The target was a glutathione S-transferase from Amborella trichopoda.

Target sequence: MTSLEKFEGVKILGTWTSPFCLRVELALNLKGISYEYIEQDLRNKSPLLLQLNPVHKKAPVLIHNDKAISESLIILEYIDETWQKIAPLVPENAYKKALVRFWADFFERKVIETTIEFTENLKVFEHGVQKDFEGENPFFNGEIPGFLGVVVCSLSSWIKVLEMVSGERLVVTEKTCVLFMASCFQ

Starting nanobody, numbered sequentially along the chain: QVQLVESGGGLVQAGGSLRLSCAASGFPLDLHAVYWYRQAPGKEREWVAAIQWFLNRTRYADSVKGRFTISRDNAKNTVYLQMNSLKPEDTAVYYCNVDPMEGLFLEDDYWGQGTQVTVSA

Predicted structure:
Amino acid sequence: MTSLEKFEGVKILGTWTSPFCLRVELALNLKGISYEYIEQDLRNKSPLLLQLNPVHKKAPVLIHNDKAISESLIILEYIDETWQKIAPLVPENAYKKALVRFWADFFERKVIETTIEFTENLKVFEHGVQKDFEGENPFFNGEIPGFLGVVVCSLSSWIKVLEMVSGERLVVTEKTCVLFMASCFQ
Amino acid sequence: QVQLVESGGGLVQAGGSLRLSCAASGFPLDLHAVYWYRQAPGKEREWVAAIQWFLNRTRYADSVKGRFTISRDNAKNTVYLQMNSLKPEDTAVYYCNVDPMEGLFLEDDYWGQGTQVTVSA
């Protein structure tokens, strides 16, 4: 474990402009948890492939009680489990929890990984969440922001740019994520 | 056709103030980090300030902390740089910049053409 100094609070090692680091900040803010943000590097103009390297050399690391946790989705689960009484990100119902986790994993692995398959897979994502969450907002856990919303809407700027480049309208649009983000900061 | 347009530069005496604007067209700023840079003659372009889209979080270079304030008006699709207590060392062309995908599909950032700020002693 590559801990920094012992710290009683919460620290994030990250890159300020990374949407994957934003996921961690959103979750901590939703839980009302104070944290120290330790910038690894200022964002420079790196080629696309370096930014999408699955290992993300500068991916968020959460340090809590001198223990380091990597991978943004794993960090989100850790945060939700550690402070589970405050703004729970996932529903208590096991089946709904499984659906939330499935579509978060699908978004991460299938939507993010390729330009050509991005559009096709985002359409599959949109159809699937509309079907599986019919009558409910998939980005919320009841009345509060939820796990899937944190995962997806942290990348809303990427989705908007991809709409501009592809010329296709995507249901996961600026309007959906703007409403989600506004709810995160009420 | 994405365009960023800086404005509000000019000539001002030391100790004075200016407010720069960065207005975007063809591209919404409301879900992106926006940066201000400056470049003095014969020097490298240097970062000055940034504002994140969530929580309006801001960062400043040490040379401008306490004097400059970055802000955002999403209804006008515009970011501002309020520059107070200006010094001759602040003389530069000021540029705003957006990297909407952090290198994902657009390898080039969007830059404005710049606005000149000249601070006389």

All structures and binding outcomes here were computed rather than measured.

Mutant 1 carried Trp53→Phe and Arg59→Trp in the binder's CDR2, and the predicted consequence for complex formation was a loss. Neither it nor the starting design docked convincingly, so contacts could not explain the difference.

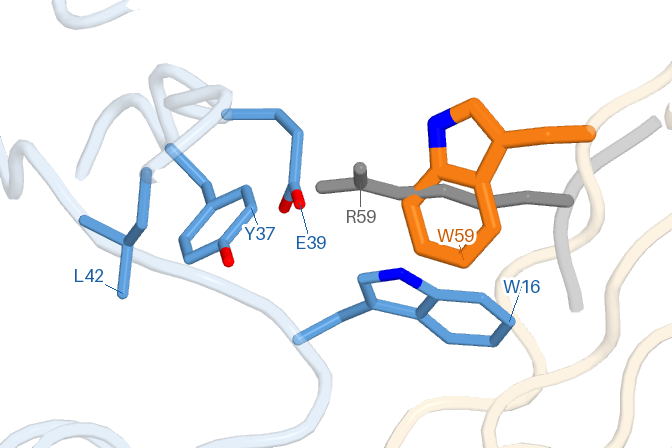
Arg59→Trp near target Trp16, Tyr37 and Glu39, with the old side chain gray, the new one orange and target residues blue. These views use one predicted model apiece and draw its polar contacts as dashes; only those that persist from model to model count as bonds in the text.

Mutant 2 combined Gln52→Thr in CDR2 with Asp109→Glu in CDR3 and lost on predicted binding against the starting design. The swaps shortened a polar side chain and lengthened an acidic one, but no reliable complex emerged.

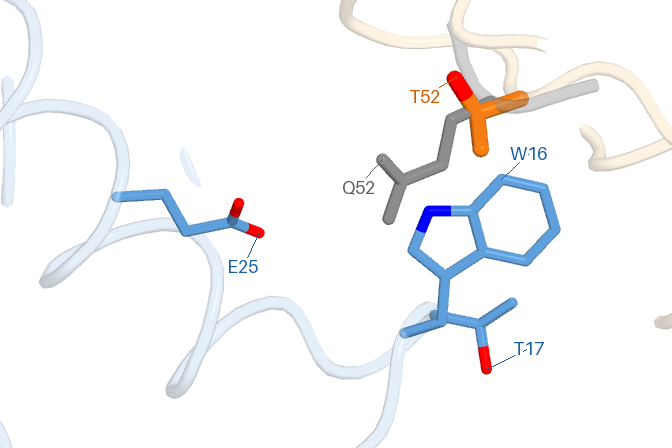
Gln52→Thr near target Trp16, Thr17 and Glu25.

With Asp30→Ser in CDR1 and Leu55→Tyr in CDR2, mutant 3 was expected to fall in affinity. Removing a charge and adding a ring left its placement uncertain.

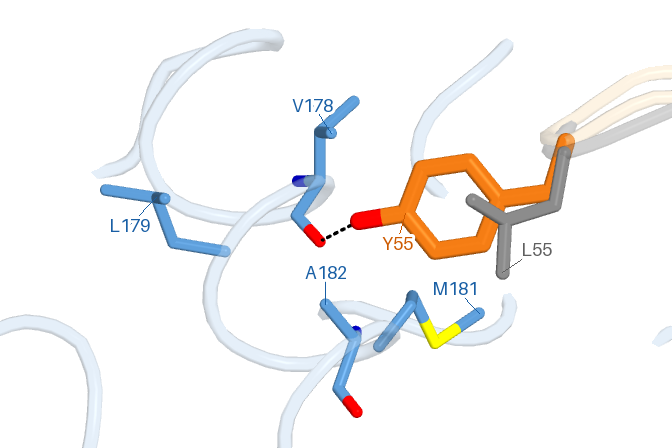
Leu55→Tyr near target Val178, Met181 and Ala182, with the old binder laid onto the new pose.

Relative to the start, Arg59→Trp, Pro100→Val, Leu104→Glu and Asp109→Leu in mutant 4 seemed to disfavor binding in the model. This broader change, mostly in CDR3, gave no dependable contacts to interpret.

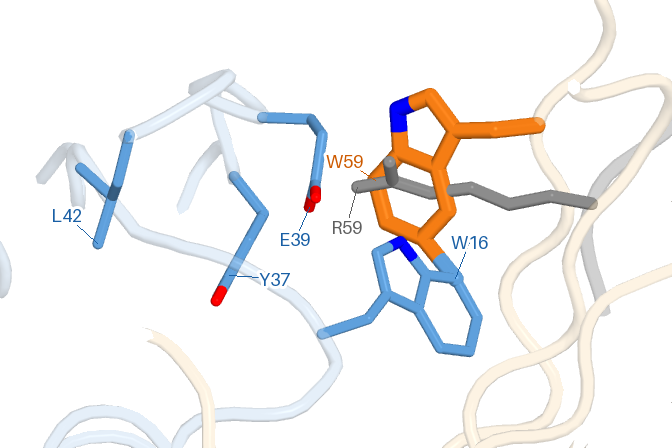
Arg59→Trp near target Trp16, Glu39 and Leu42.

Mutant 5 joined Phe27→Leu, Asp30→Trp and Ala33→Gly in CDR1 with Arg59→Asp, for a predicted loss in binding. Its binding mode remained unresolved, and no single swap could be blamed.

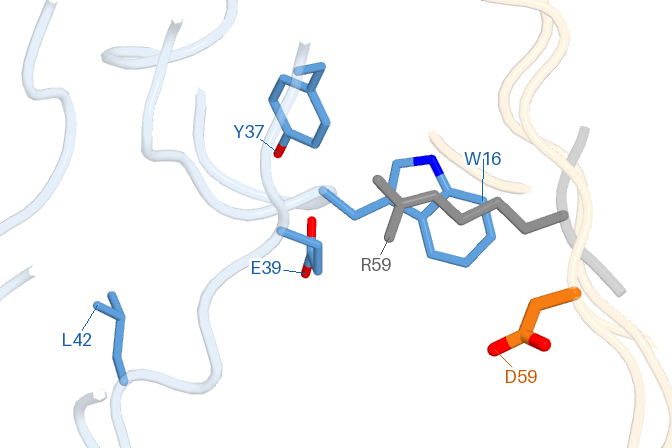
Arg59→Asp near target Trp16, Tyr37 and Glu39.

Mutant 6, with Leu31→Tyr and Arg59→Tyr, was predicted to bind less well than the start. As in the earlier mutants with a ring at position 59, the nanobody found no clear site.

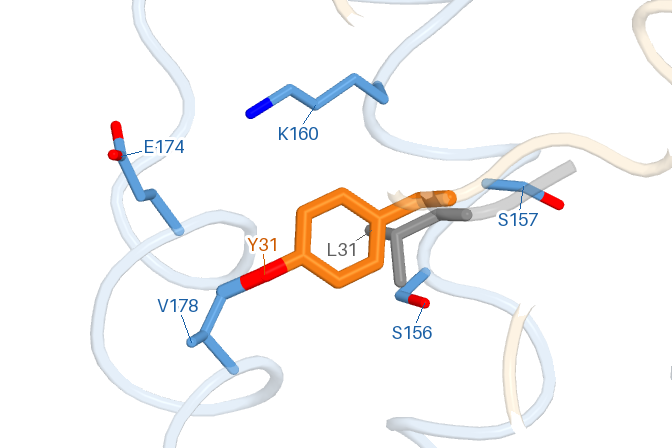
Leu31→Tyr near target Ser156, Ser157 and Lys160.

With Leu31→His and Trp53→Ser, the affinity of mutant 7 was expected to drop. Both swaps made hydrophobic positions more polar, but the complex was too uncertain to reveal a cause. The starting nanobody remained the best design so far.

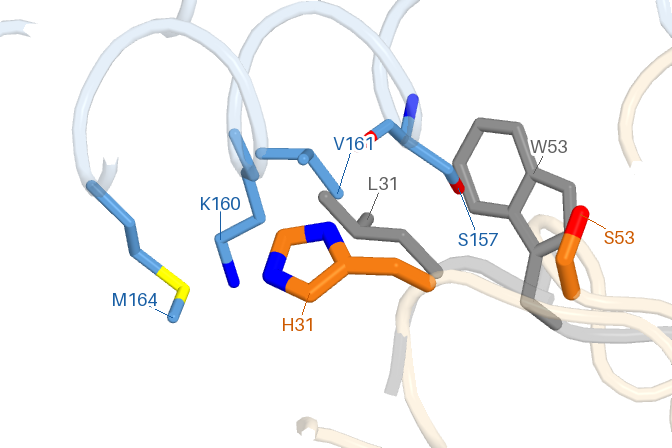
Leu31→His and Trp53→Ser near target Ser157, Lys160 and Val161, with the old binder laid onto the new pose.

In mutant 8, the CDR2 swaps Gln52→Arg and Arg57→Leu were predicted to favor complex formation relative to the start. A defined interface appeared. Arg52 lay against target Trp16, hydrogen-bonded to its backbone and formed a salt bridge with target Glu25, while Leu57 contacted target Trp16 and Phe185. A long cationic side chain beside the acid and a hydrophobic one against the rings plausibly anchored the loop, although their contributions were not separated. This became the best design so far.

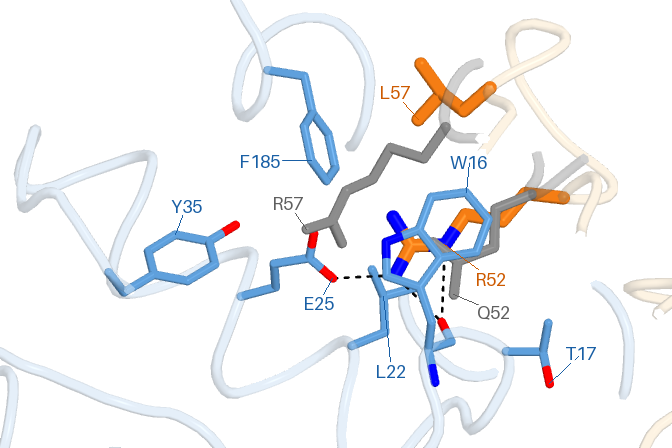
Gln52→Arg and Arg57→Leu near target Trp16, Glu25 and Phe185.

Mutant 9 added Ala33→Thr, Asp99→Trp, Leu104→Pro and Phe105→Asp, and the computed result was a gain in binding. Thr33 kept alanine's contact with target Thr17. Where Asp99 had only grazed that threonine, the broad ring of Trp99 rested against it and target Arg43. Pro104 and Asp105 gave up their predecessors' contacts with target Trp158 and with Val161 and Val165, respectively.

The nanobody also shifted. Its Leu31 met target Ser157, Tyr35 hydrogen-bonded to the backbone of target Thr17, and Arg52 reached target Leu22. Binder Tyr35 and Trp47 stopped packing against target Glu39, and Arg59 lost a hydrogen bond to the backbone of target Tyr37. Closer fit around Thr17 may have outweighed these losses. All four swaps were carried forward.

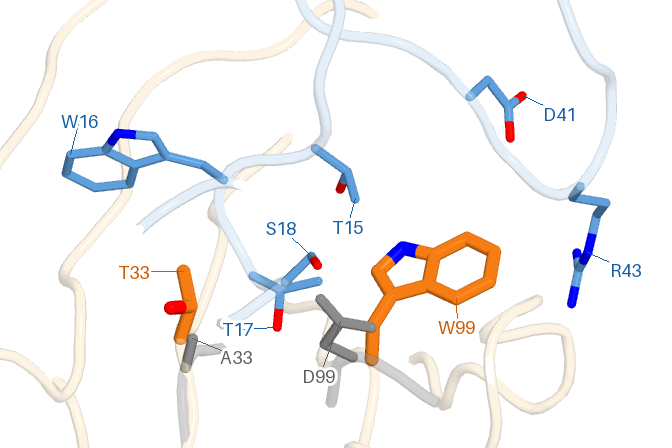
Asp99→Trp and Ala33→Thr near target Trp16, Thr17 and Arg43.

Mutant 10, with Thr33→Ala and Trp53→Leu, lost heavily on predicted binding against the best design so far. It no longer docked reliably. Thr33 had touched target Thr17, and Trp53 had covered target Leu22, Ser154 and Ser157. Since mutant 8 had docked with Ala33, removal of the large ring was the more plausible cause, though it was not tested alone.

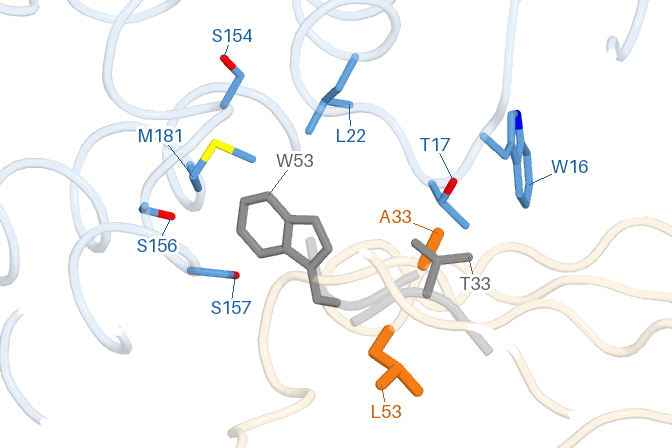
Trp53→Leu and Thr33→Ala near target Thr17, Leu22, Ser154 and Ser157.

With Arg52→Val and Leu57→Trp, mutant 11 was expected to fall sharply in affinity. No credible complex remained. Valine could supply neither arginine's salt bridge to target Glu25 nor its hydrogen bond to the Trp16 backbone, and tryptophan may have been too bulky for leucine's place against target Trp16 and Phe185.

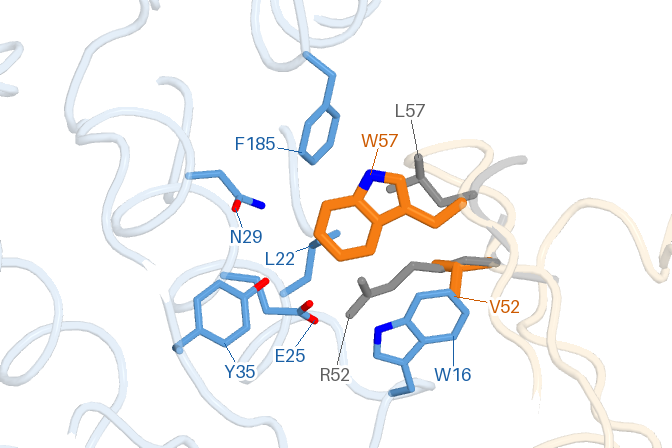
Leu57→Trp and Arg52→Val near target Trp16, Glu25 and Phe185, with the mutant laid onto the earlier design's pose.

Relative to the best design so far, Phe54→Leu and Pro104→Met in mutant 12 strongly disfavored binding in the model. Phe54 had spanned target Leu22, Leu26, Met181 and Phe185, whereas Leu54 kept only Met181. Binder Leu31 also lost its hold on target Ser157, and Trp53 left target Leu22. New contacts from Met104 to target Trp158 and from Arg59 to target Tyr37 apparently could not offset an underfilled hydrophobic patch.

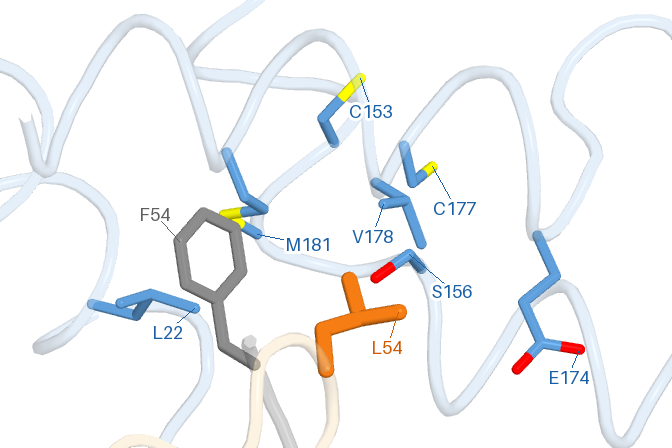
Phe54→Leu near target Leu22, Val178 and Met181.

Mutant 13 paired Thr33→Ala with Leu55→Tyr, for a large predicted loss in binding. Its placement became uncertain. Leu55 had nestled against target Met181 and Phe185, where a larger, hydroxyl-bearing ring may have fitted poorly, but trimming Thr33 beside target Thr17 could also have contributed.

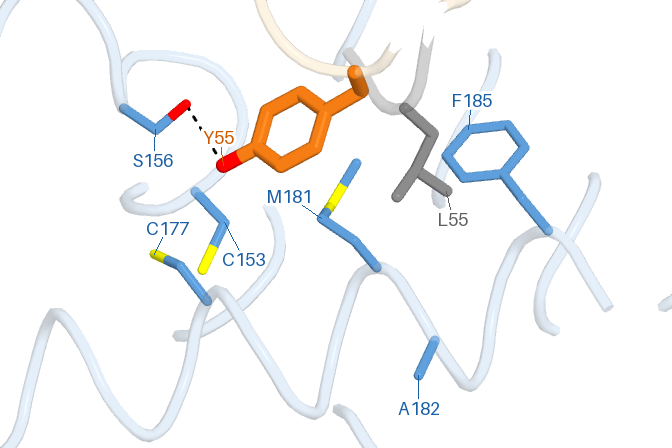
Leu55→Tyr near target Met181, Ala182 and Phe185.

Mutant 14, with Phe54→Arg and Asp109→Ser, was predicted to bind far more weakly than the best design so far. It lacked a dependable docking position. One swap put a charge where phenylalanine had met hydrophobic side chains, and the other removed the salt bridge to target Arg43. Either could have been costly.

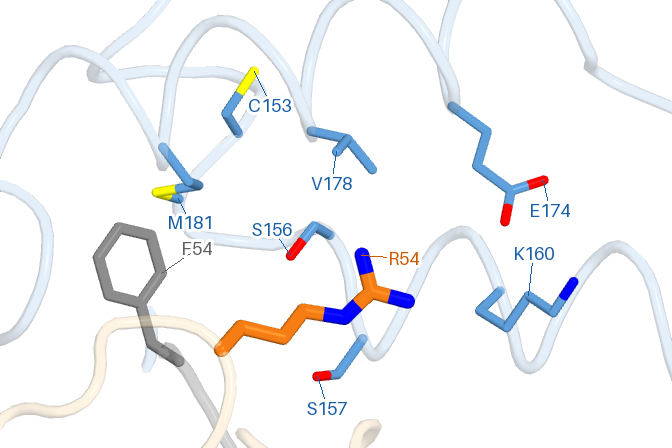
Phe54→Arg near target Cys153, Val178 and Met181.

With Leu31→Ala and Leu55→Ile, the affinity of mutant 15 was expected to drop steeply. Ala31 still touched target Ser157 but lost leucine's backbone hydrogen bond to it and the packing against target Lys160 and Val161. Ile55 retained target Met181 and Phe185. Binder Asp30 gained a salt bridge with target Lys160, yet Phe54 moved from target Leu22, Leu26 and Phe185 toward Ser156 and Cys177. This suggested that hydrophobic packing mattered more than the added charge pair.

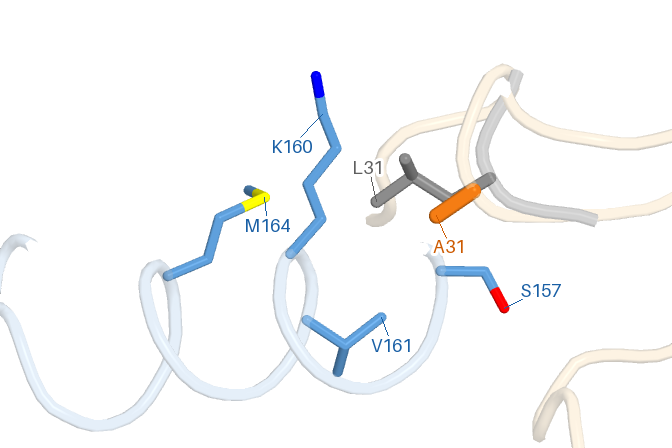
Leu31→Ala near target Ser157, Lys160, Val161 and Met164.

In mutant 16, His32→Asn and Gly103→Ser were predicted to favor complex formation over the best design so far. Position 32 made no lasting target contact before or after, and Ser103 only brushed target Trp158, which glycine had not steadily touched. Neighboring Pro104, however, now settled against target Leu155 and Trp158. The benefit may have been indirect, perhaps through serine restricting a flexible CDR3. Both swaps were kept.

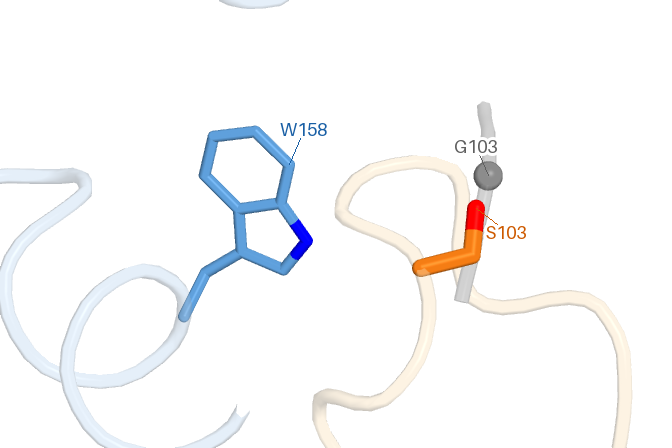
Gly103→Ser near target Trp158, with the old binder laid onto the new pose.

Mutant 17 introduced Phe54→Leu and Glu107→Phe, and the computed consequence for binding was a large loss. Leu54 held target Leu22 and Met181 but lost Leu26 and Phe185, while position 107 stayed clear of the target. Binder Trp53 stopped packing against target Leu22 and Ser154, as did Leu31 against target Ser157. Meanwhile, binder Met101 gained contacts with target Trp158 and Val161, and Ser103 with Trp158. The resemblance to mutant 12 suggested that leucine was too small at position 54.

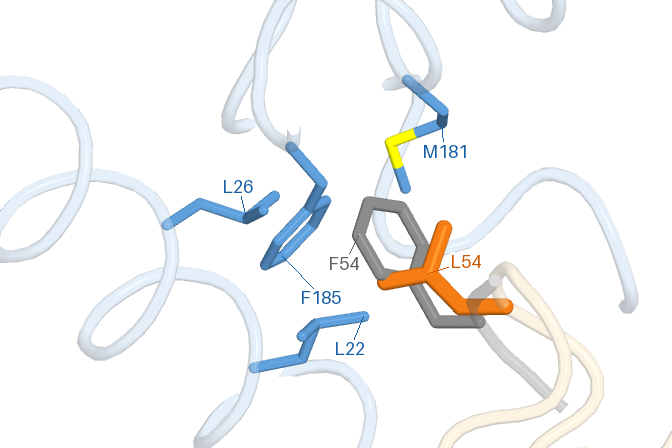
Phe54→Leu near target Leu22, Leu26, Met181 and Phe185.

Mutant 16 was the best design overall, combining the swaps of mutants 8, 9 and 16. It was predicted to bind far better than the start, with moderate confidence in its interface.

Final sequence: QVQLVESGGGLVQAGGSLRLSCAASGFPLDLNTVYWYRQAPGKEREWVAAIRWFLNLTRYADSVKGRFTISRDNAKNTVYLQMNSLKPEDTAVYYCNVWPMESPDLEDDYWGQGTQVTVSA

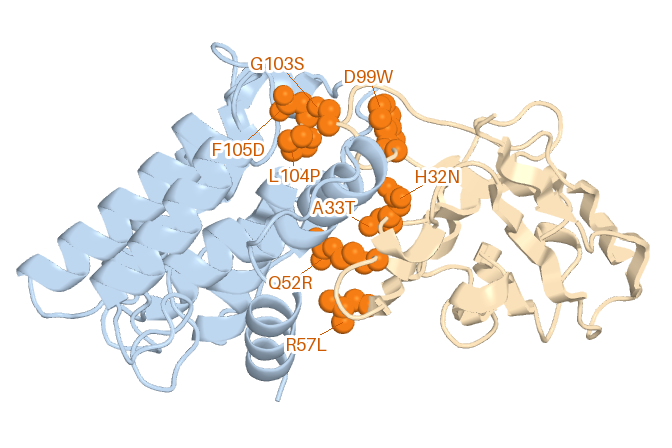
The final complex, with the target pale blue, the binder pale orange and side chains that differ from the start as orange spheres.

For this target, the predictions favored a largely hydrophobic CDR2. Binder Trp53 and Phe54 supplied large rings for the surface around target Leu22, Leu26 and Met181, while Leu55 and Leu57 supplied medium-sized aliphatic side chains beside target Phe185. Charges were complementary, with binder Arg52 meeting target Glu25, Arg59 meeting Glu39, and Asp109 meeting Arg43. In CDR1, Leu31 reached target Ser157, Lys160 and Val161, while Thr33 and Tyr35 met Thr17. In CDR3, Trp99 and Leu106 covered target Thr17 and Leu42, and Met101 and Pro104 lay against Trp158.

The predictions argued against shrinking binder positions 31, 53 or 54, charging position 54, placing large rings at 55 or 57, and removing the charges at 52, 59 or 109. Because every mutant combined swaps, these preferences remained inferences for any single position.